User: Which surface of the bacterial protein-export protein SecB does this nanobody covers?

Target: MAAGDPTGAPGVNSPGARIQVERIYLKDLSFESPQAPDVFRGEWKPDVQLDINTRANRLDGSRFEVVLTATLSARLDAVGGGEPRTGLIVEVQQAGVFLVEGVEGAPLQQILAMACPDILFPYVRETVDNIVVKGTFPPFMLAPVDFAALYREALRRHETMAGEKEN

Starting nanobody: QVQLQESGGGLVQAGGSLRLSCAASGSLGITIGTGWYRQAPGKLRELVAAIIFNIFTDYADSVKGRFTISRDNAKNTVYLQMNSLKAEDTAVYYCNAYVSPDGEIYDYWGQGTQVTVSS

Expert: It covers a strand and the neighbouring helices. CDR1 runs along the strand and reaches nonpolar side chains beside it, CDR2 sits between strand and helices, and CDR3 and some framework residues meet the helix near the target's C-terminus. Every structure and binding outcome here is computed, not measured.

User: With that as the working design, if I introduce F53N and F56I, does binding go down?

Expert: No, predicted binding holds steady, and neither change is kept. In CDR2, Phe53 lies against the target's Ala113, Phe147, Leu150 and Tyr151. Asn53 gives up Phe147 and Leu150 but hydrogen-bonds to Tyr151 and the Ala113 backbone. Ile56 keeps Phe56's target partners, Gln109 and Leu155, and adds Gln110 and Ala113. The gains may offset the lost aromatic packing.

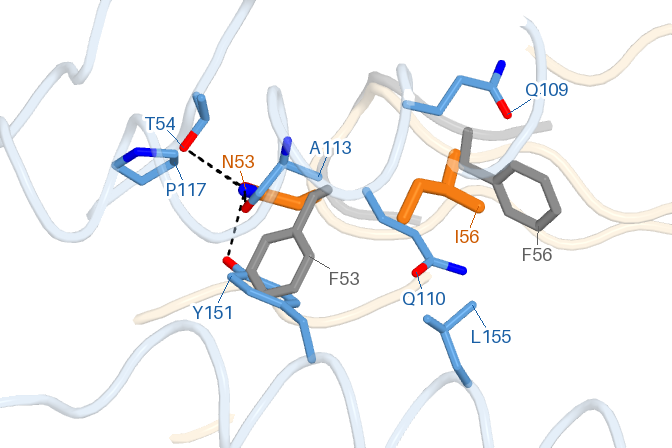
F53N and F56I near target Thr54, Gln109, Ala113 and Tyr151, with old side chains gray, new ones orange and target residues blue. Only one of the repeated predictions is pictured each time, with dashes for its possible hydrogen bonds; the description keeps to bonds found in a majority of the models.

User: How's binding affected by I52V?

Expert: Negatively, in the prediction. The binder's Ile52, in CDR2, rests on the target helix at Tyr151, Ala154 and His158. Valine is a carbon shorter and may not span that gap, though the variant has no reliable pose to confirm this.

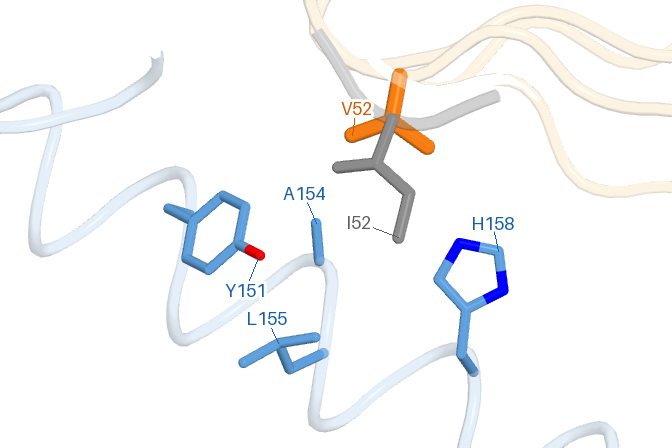
I52V beside target Tyr151, Ala154, Leu155 and His158.

User: Would the S27G and L28V variant outcompete the working design for the target?

Expert: No, it is predicted to lose badly. In CDR1, Ser27 touches target Gln49, and both Ser27 and the Leu28 backbone hydrogen-bond to target Asp51. The variant's placement is uncertain. Glycine removes a hydroxyl and valine branches near the backbone, so either could unsettle this stretch.

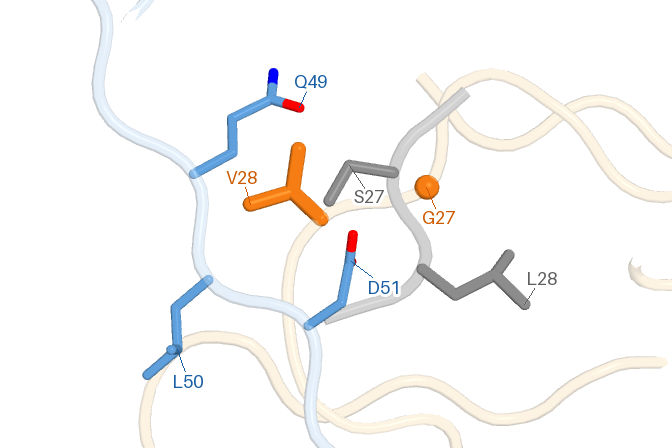
S27G and L28V laid onto the earlier design's pose, near target Gln49, Leu50 and Asp51.

User: Would S27T with I55T strengthen the binder's grip?

Expert: No, the modelled grip weakens greatly, leaving no trustworthy pose. CDR2's Ile55 nestles among target Ala56, Gln109, Leu112 and Ala113, a largely nonpolar patch that may suit threonine poorly. Thr27 keeps a hydroxyl, but its added methyl could also cost something.

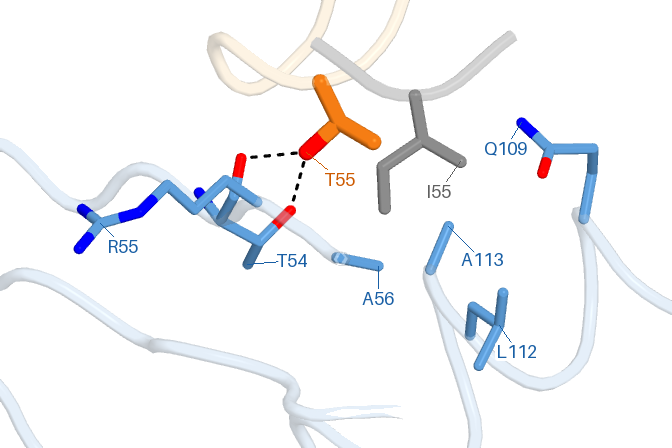
I55T among target Ala56, Gln109, Leu112 and Ala113.

User: So if I introduce G29K and F56S, does binding go down?

Expert: Yes, it is expected to drop. The binder's Gly29 hydrogen-bonds through its backbone to target Asp51 and Ile52, where a side chain might interfere. Serine also removes the ring that meets target Gln109 and Leu155. The new contacts are unresolved, and either change could be responsible.

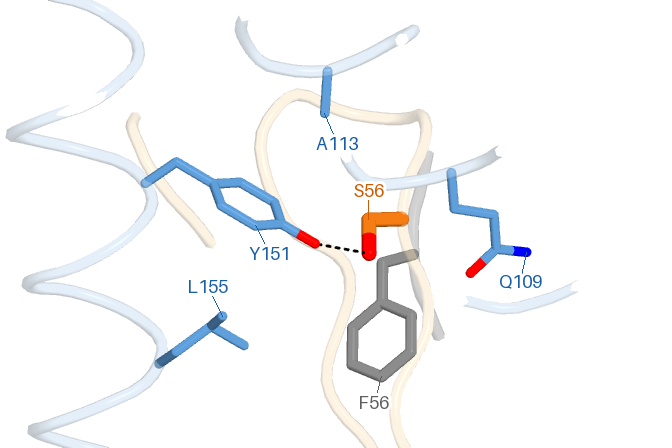
F56S near target Gln109, Ala113, Tyr151 and Leu155.

User: What does A50S do to binding?

Expert: It lowers predicted binding. Ala50 in CDR2 only grazes target His158, and the variant can't be placed reliably, so the contacts don't explain the loss.

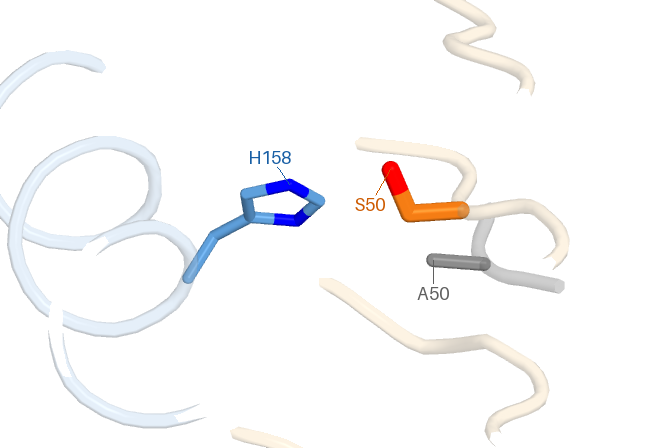
A50S beside target His158.

User: Would the D107Q variant outcompete the working design?

Expert: Plausibly not; they look evenly matched in the predictions, so Asp107 stays. This CDR3 residue forms a salt bridge with target Arg157, whereas glutamine just brushes target Met161. The binder's Tyr98 also loses target Glu153, but its Ile105 picks up Arg157, and new hydrogen bonds reach target Gln109 and Thr54. Those shifts may compensate.

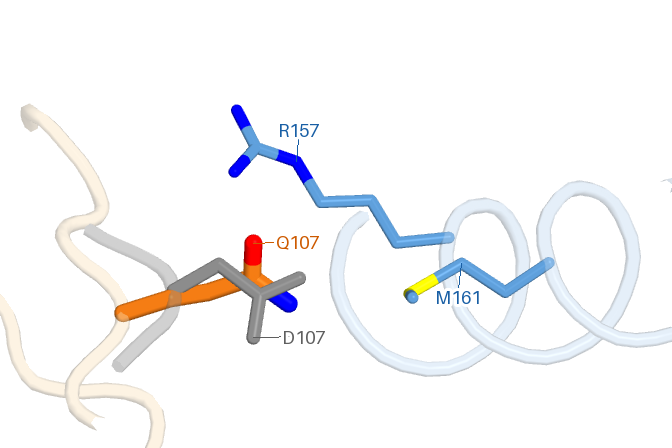
D107Q near target Arg157 and Met161.

User: Would I55Y tighten the grip?

Expert: No, the computed grip weakens. Tyrosine may be too bulky for the space Ile55 fills beside target Leu112 and Ala113, although no dependable pose shows where the ring goes.

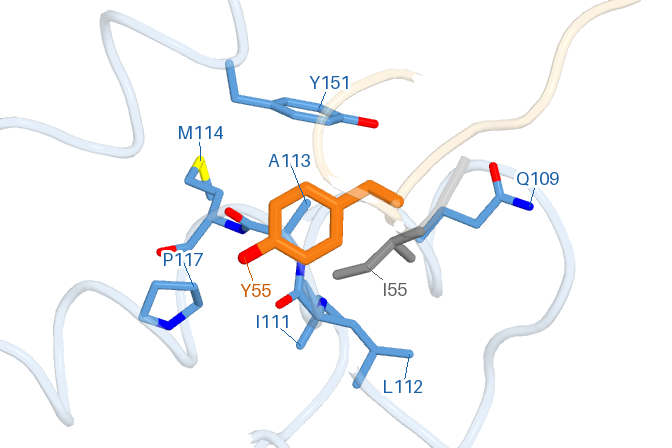
I55Y laid onto the earlier design's pose, near target Gln109, Leu112, Ala113 and Tyr151.

User: If I introduce I30Y and I32F, does binding fall?

Expert: Yes, predicted binding falls sharply. In CDR1, Ile30 fits against target Ile52, Val145 and Leu150, and Ile32 against target Leu150 and Ala154. The variant's contacts are uncertain, but one or both rings may overfill this hydrophobic seam.

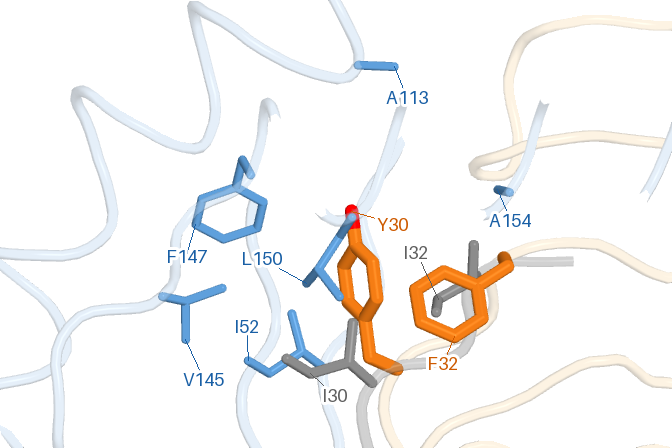
I30Y and I32F near target Ile52, Val145, Leu150 and Ala154.

User: How's binding affected by G29P with I55R?

Expert: Very negatively, as modelled, and no convincing pose emerges. Proline lacks the backbone NH that Gly29 can offer the target strand. Arginine brings a long, charged side chain to the mostly nonpolar patch under the binder's Ile55. Either could be damaging.

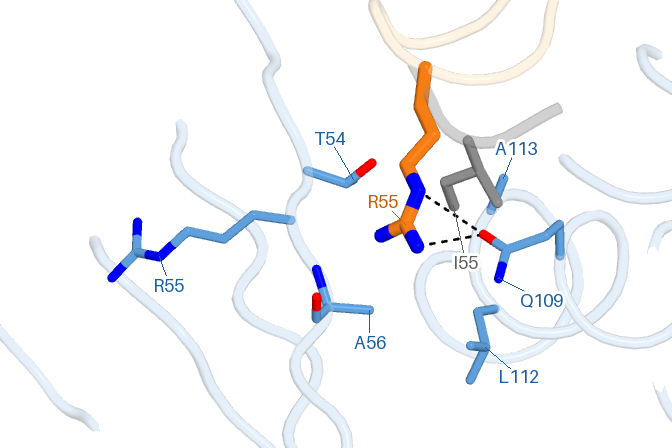
I55R near target Thr54, Ala56, Leu112 and Ala113.

User: Would the F53M and D58K variant outcompete the working design?

Expert: Yes, the predictions suggest it would, and it becomes the working design. Met53 keeps target Ala113, Leu150 and Tyr151, trades Phe147 for Ala154, and loses the backbone hydrogen bond to Thr54. Where Asp58 leans on and hydrogen-bonds to target His158, Lys58 bonds to that residue's backbone. The binder's Tyr37 also gains a hydrogen bond to target Arg157. Flexible methionine may fit the helix better, but neither change can be credited alone.

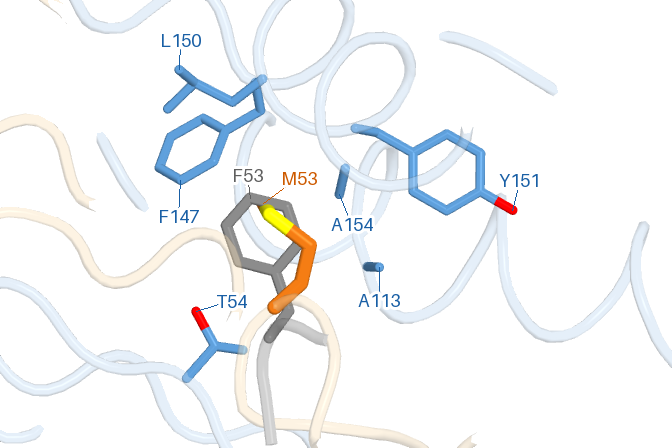
F53M among target Ala113, Phe147, Leu150, Tyr151 and Ala154.

User: Would I52L strengthen how the binder grips the target?

Expert: Yes, it strengthens predicted binding and is carried forward. In the working design, the binder's Ile52 reaches only target His158, while Leu52 reaches Ala154 and Leu155 too. Leucine is the same size but branches farther from the backbone, which probably puts its bulk nearer the helix. That fits the loss with shorter valine.

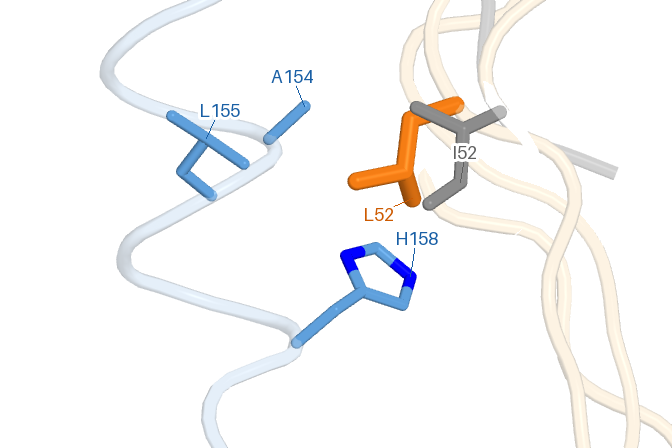
I52L beside target Ala154, Leu155 and His158.

User: So if I introduce P101R, does binding go down?

Expert: No, computed binding holds about level. Neither proline nor arginine makes lasting target contact from this CDR3 position in this comparison, and Pro101 stays.

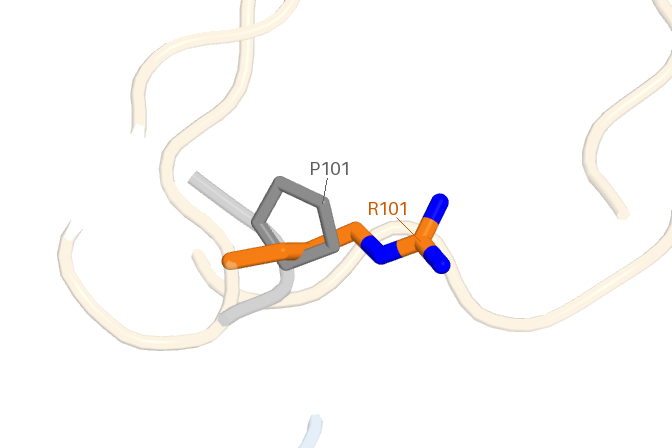
P101R, with no target residue close enough to be drawn.

User: How's binding affected by F56V with D102R?

Expert: Positively, by prediction, and both join the working design. In CDR3, Asp102 has no stable target partner, but Arg102 forms a salt bridge with target Asp47 and hydrogen-bonds to Gln49. Val56 retains target Gln109 and Tyr151 while losing Ala106, and the binder's Leu28 and Thr57 lose backbone hydrogen bonds to the target. The new charge pairing is a plausible cause of the gain, though it isn't tested alone.

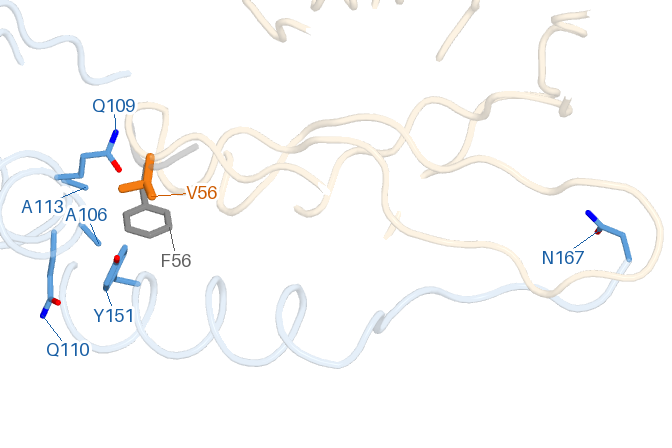
F56V near target Ala106, Gln109, Ala113 and Tyr151.

User: Would the K58D and D107K variant outcompete the working design?

Expert: No, it is expected to lose. Lys58 now only skims target His158 and Glu159, and Asp58 restores the hydrogen bond to His158. Lys107 swaps the salt bridge with target Arg157 for one with Glu164, while the binder's Tyr37 and Ser27 lose hydrogen bonds to target Arg157 and Asp51, respectively. Since neutral Gln107 is tolerated in the starting design, positive charge near Arg157 may be the trouble, but reverting position 58 could also matter.

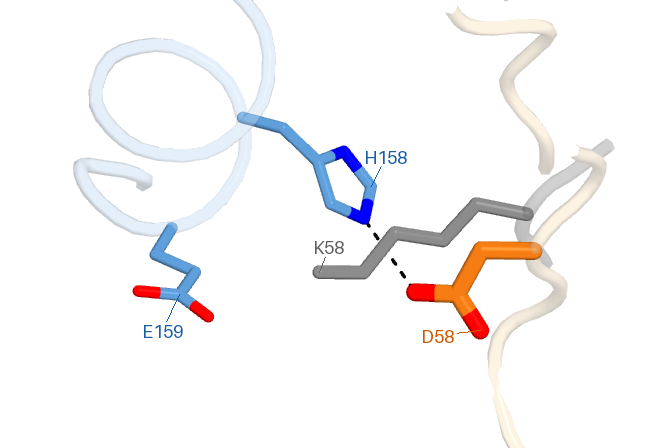
K58D beside target His158 and Glu159.

User: Would G29L with D107H strengthen the grip?

Expert: No, the predicted grip is far weaker, with no settled pose. Leucine may crowd Gly29's backbone pairing with the target strand, and histidine removes the negative charge facing target Arg157. Their effects can't be separated.

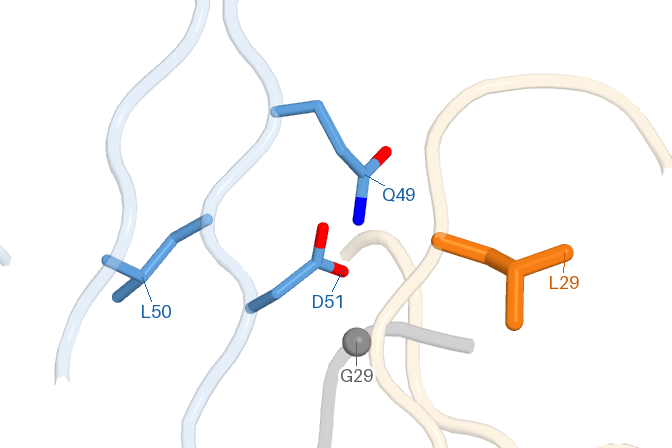
G29L laid onto the earlier design's pose, near target Gln49, Leu50 and Asp51.

User: If I introduce I32V and R102S, does binding go down?

Expert: Yes, modelled binding drops steeply. Val32 still meets target Leu150 and Ala154, as Ile32 does, but Ser102 loses arginine's links to target Asp47 and Gln49. That points toward position 102, although looser packing by valine could contribute.

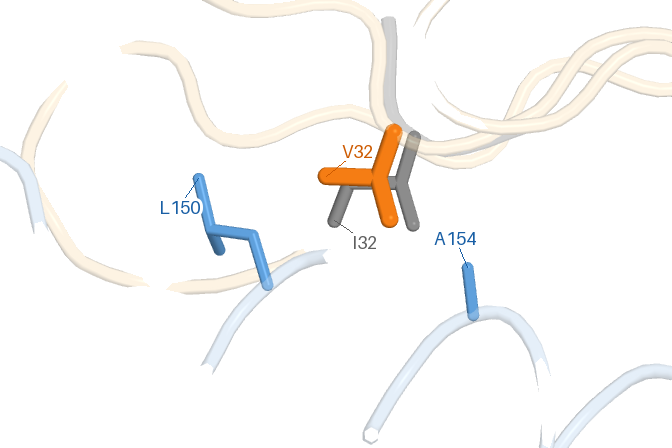
I32V beside target Leu150 and Ala154.

User: Which design comes out best overall?

Expert: The one carrying I52L, F53M, F56V, D58K and D102R. It is predicted to bind far better than the start, with a confidently modelled interface.

Final nanobody: QVQLQESGGGLVQAGGSLRLSCAASGSLGITIGTGWYRQAPGKLRELVAAILMNIVTKYADSVKGRFTISRDNAKNTVYLQMNSLKAEDTAVYYCNAYVSPRGEIYDYWGQGTQVTVSS

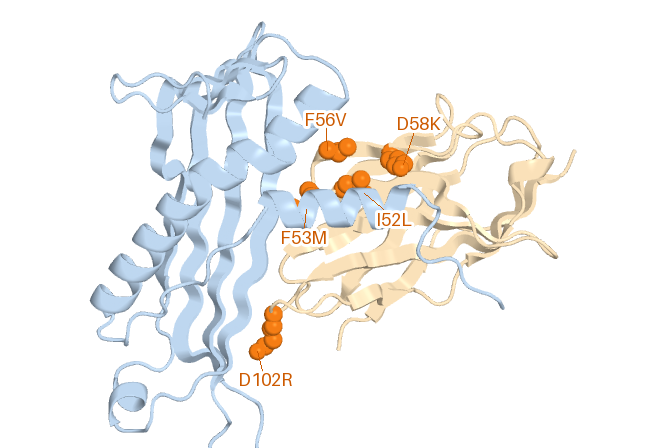
The whole final complex, with the target pale blue, the binder pale orange and side chains that differ from the start as orange spheres.

User: What does this target want from a binder?

Expert: Along the target strand, the predictions favor polar partners: the binder's Ser27 bonding to Gln49 and Asp51, its Gly29 pairing backbones with target Ile52, and its Arg102 reaching target Asp47.

Against the helices, they favor medium-sized nonpolar side chains. The binder's Ile30, Ile32 and Met53 gather around target Leu150, its Ile55 covers target Leu112 and Ala113, and its Val56 meets target Gln109 and Tyr151. The binder's Leu52, against target Ala154, Leu155 and His158, is the only gain traced to a single change. Target Arg157 is met by the binder's Tyr37, Asn96, Tyr98 and Asp107, though the salt bridge there appears replaceable.

The predictions disfavor valine at binder position 52, serine at 50 and tyrosine at 55. With less certainty, because the changes come in pairs, they also argue against altering positions 27 to 29, placing rings at 30 and 32, making 55 polar or charged, putting lysine at 107, or giving up Arg102.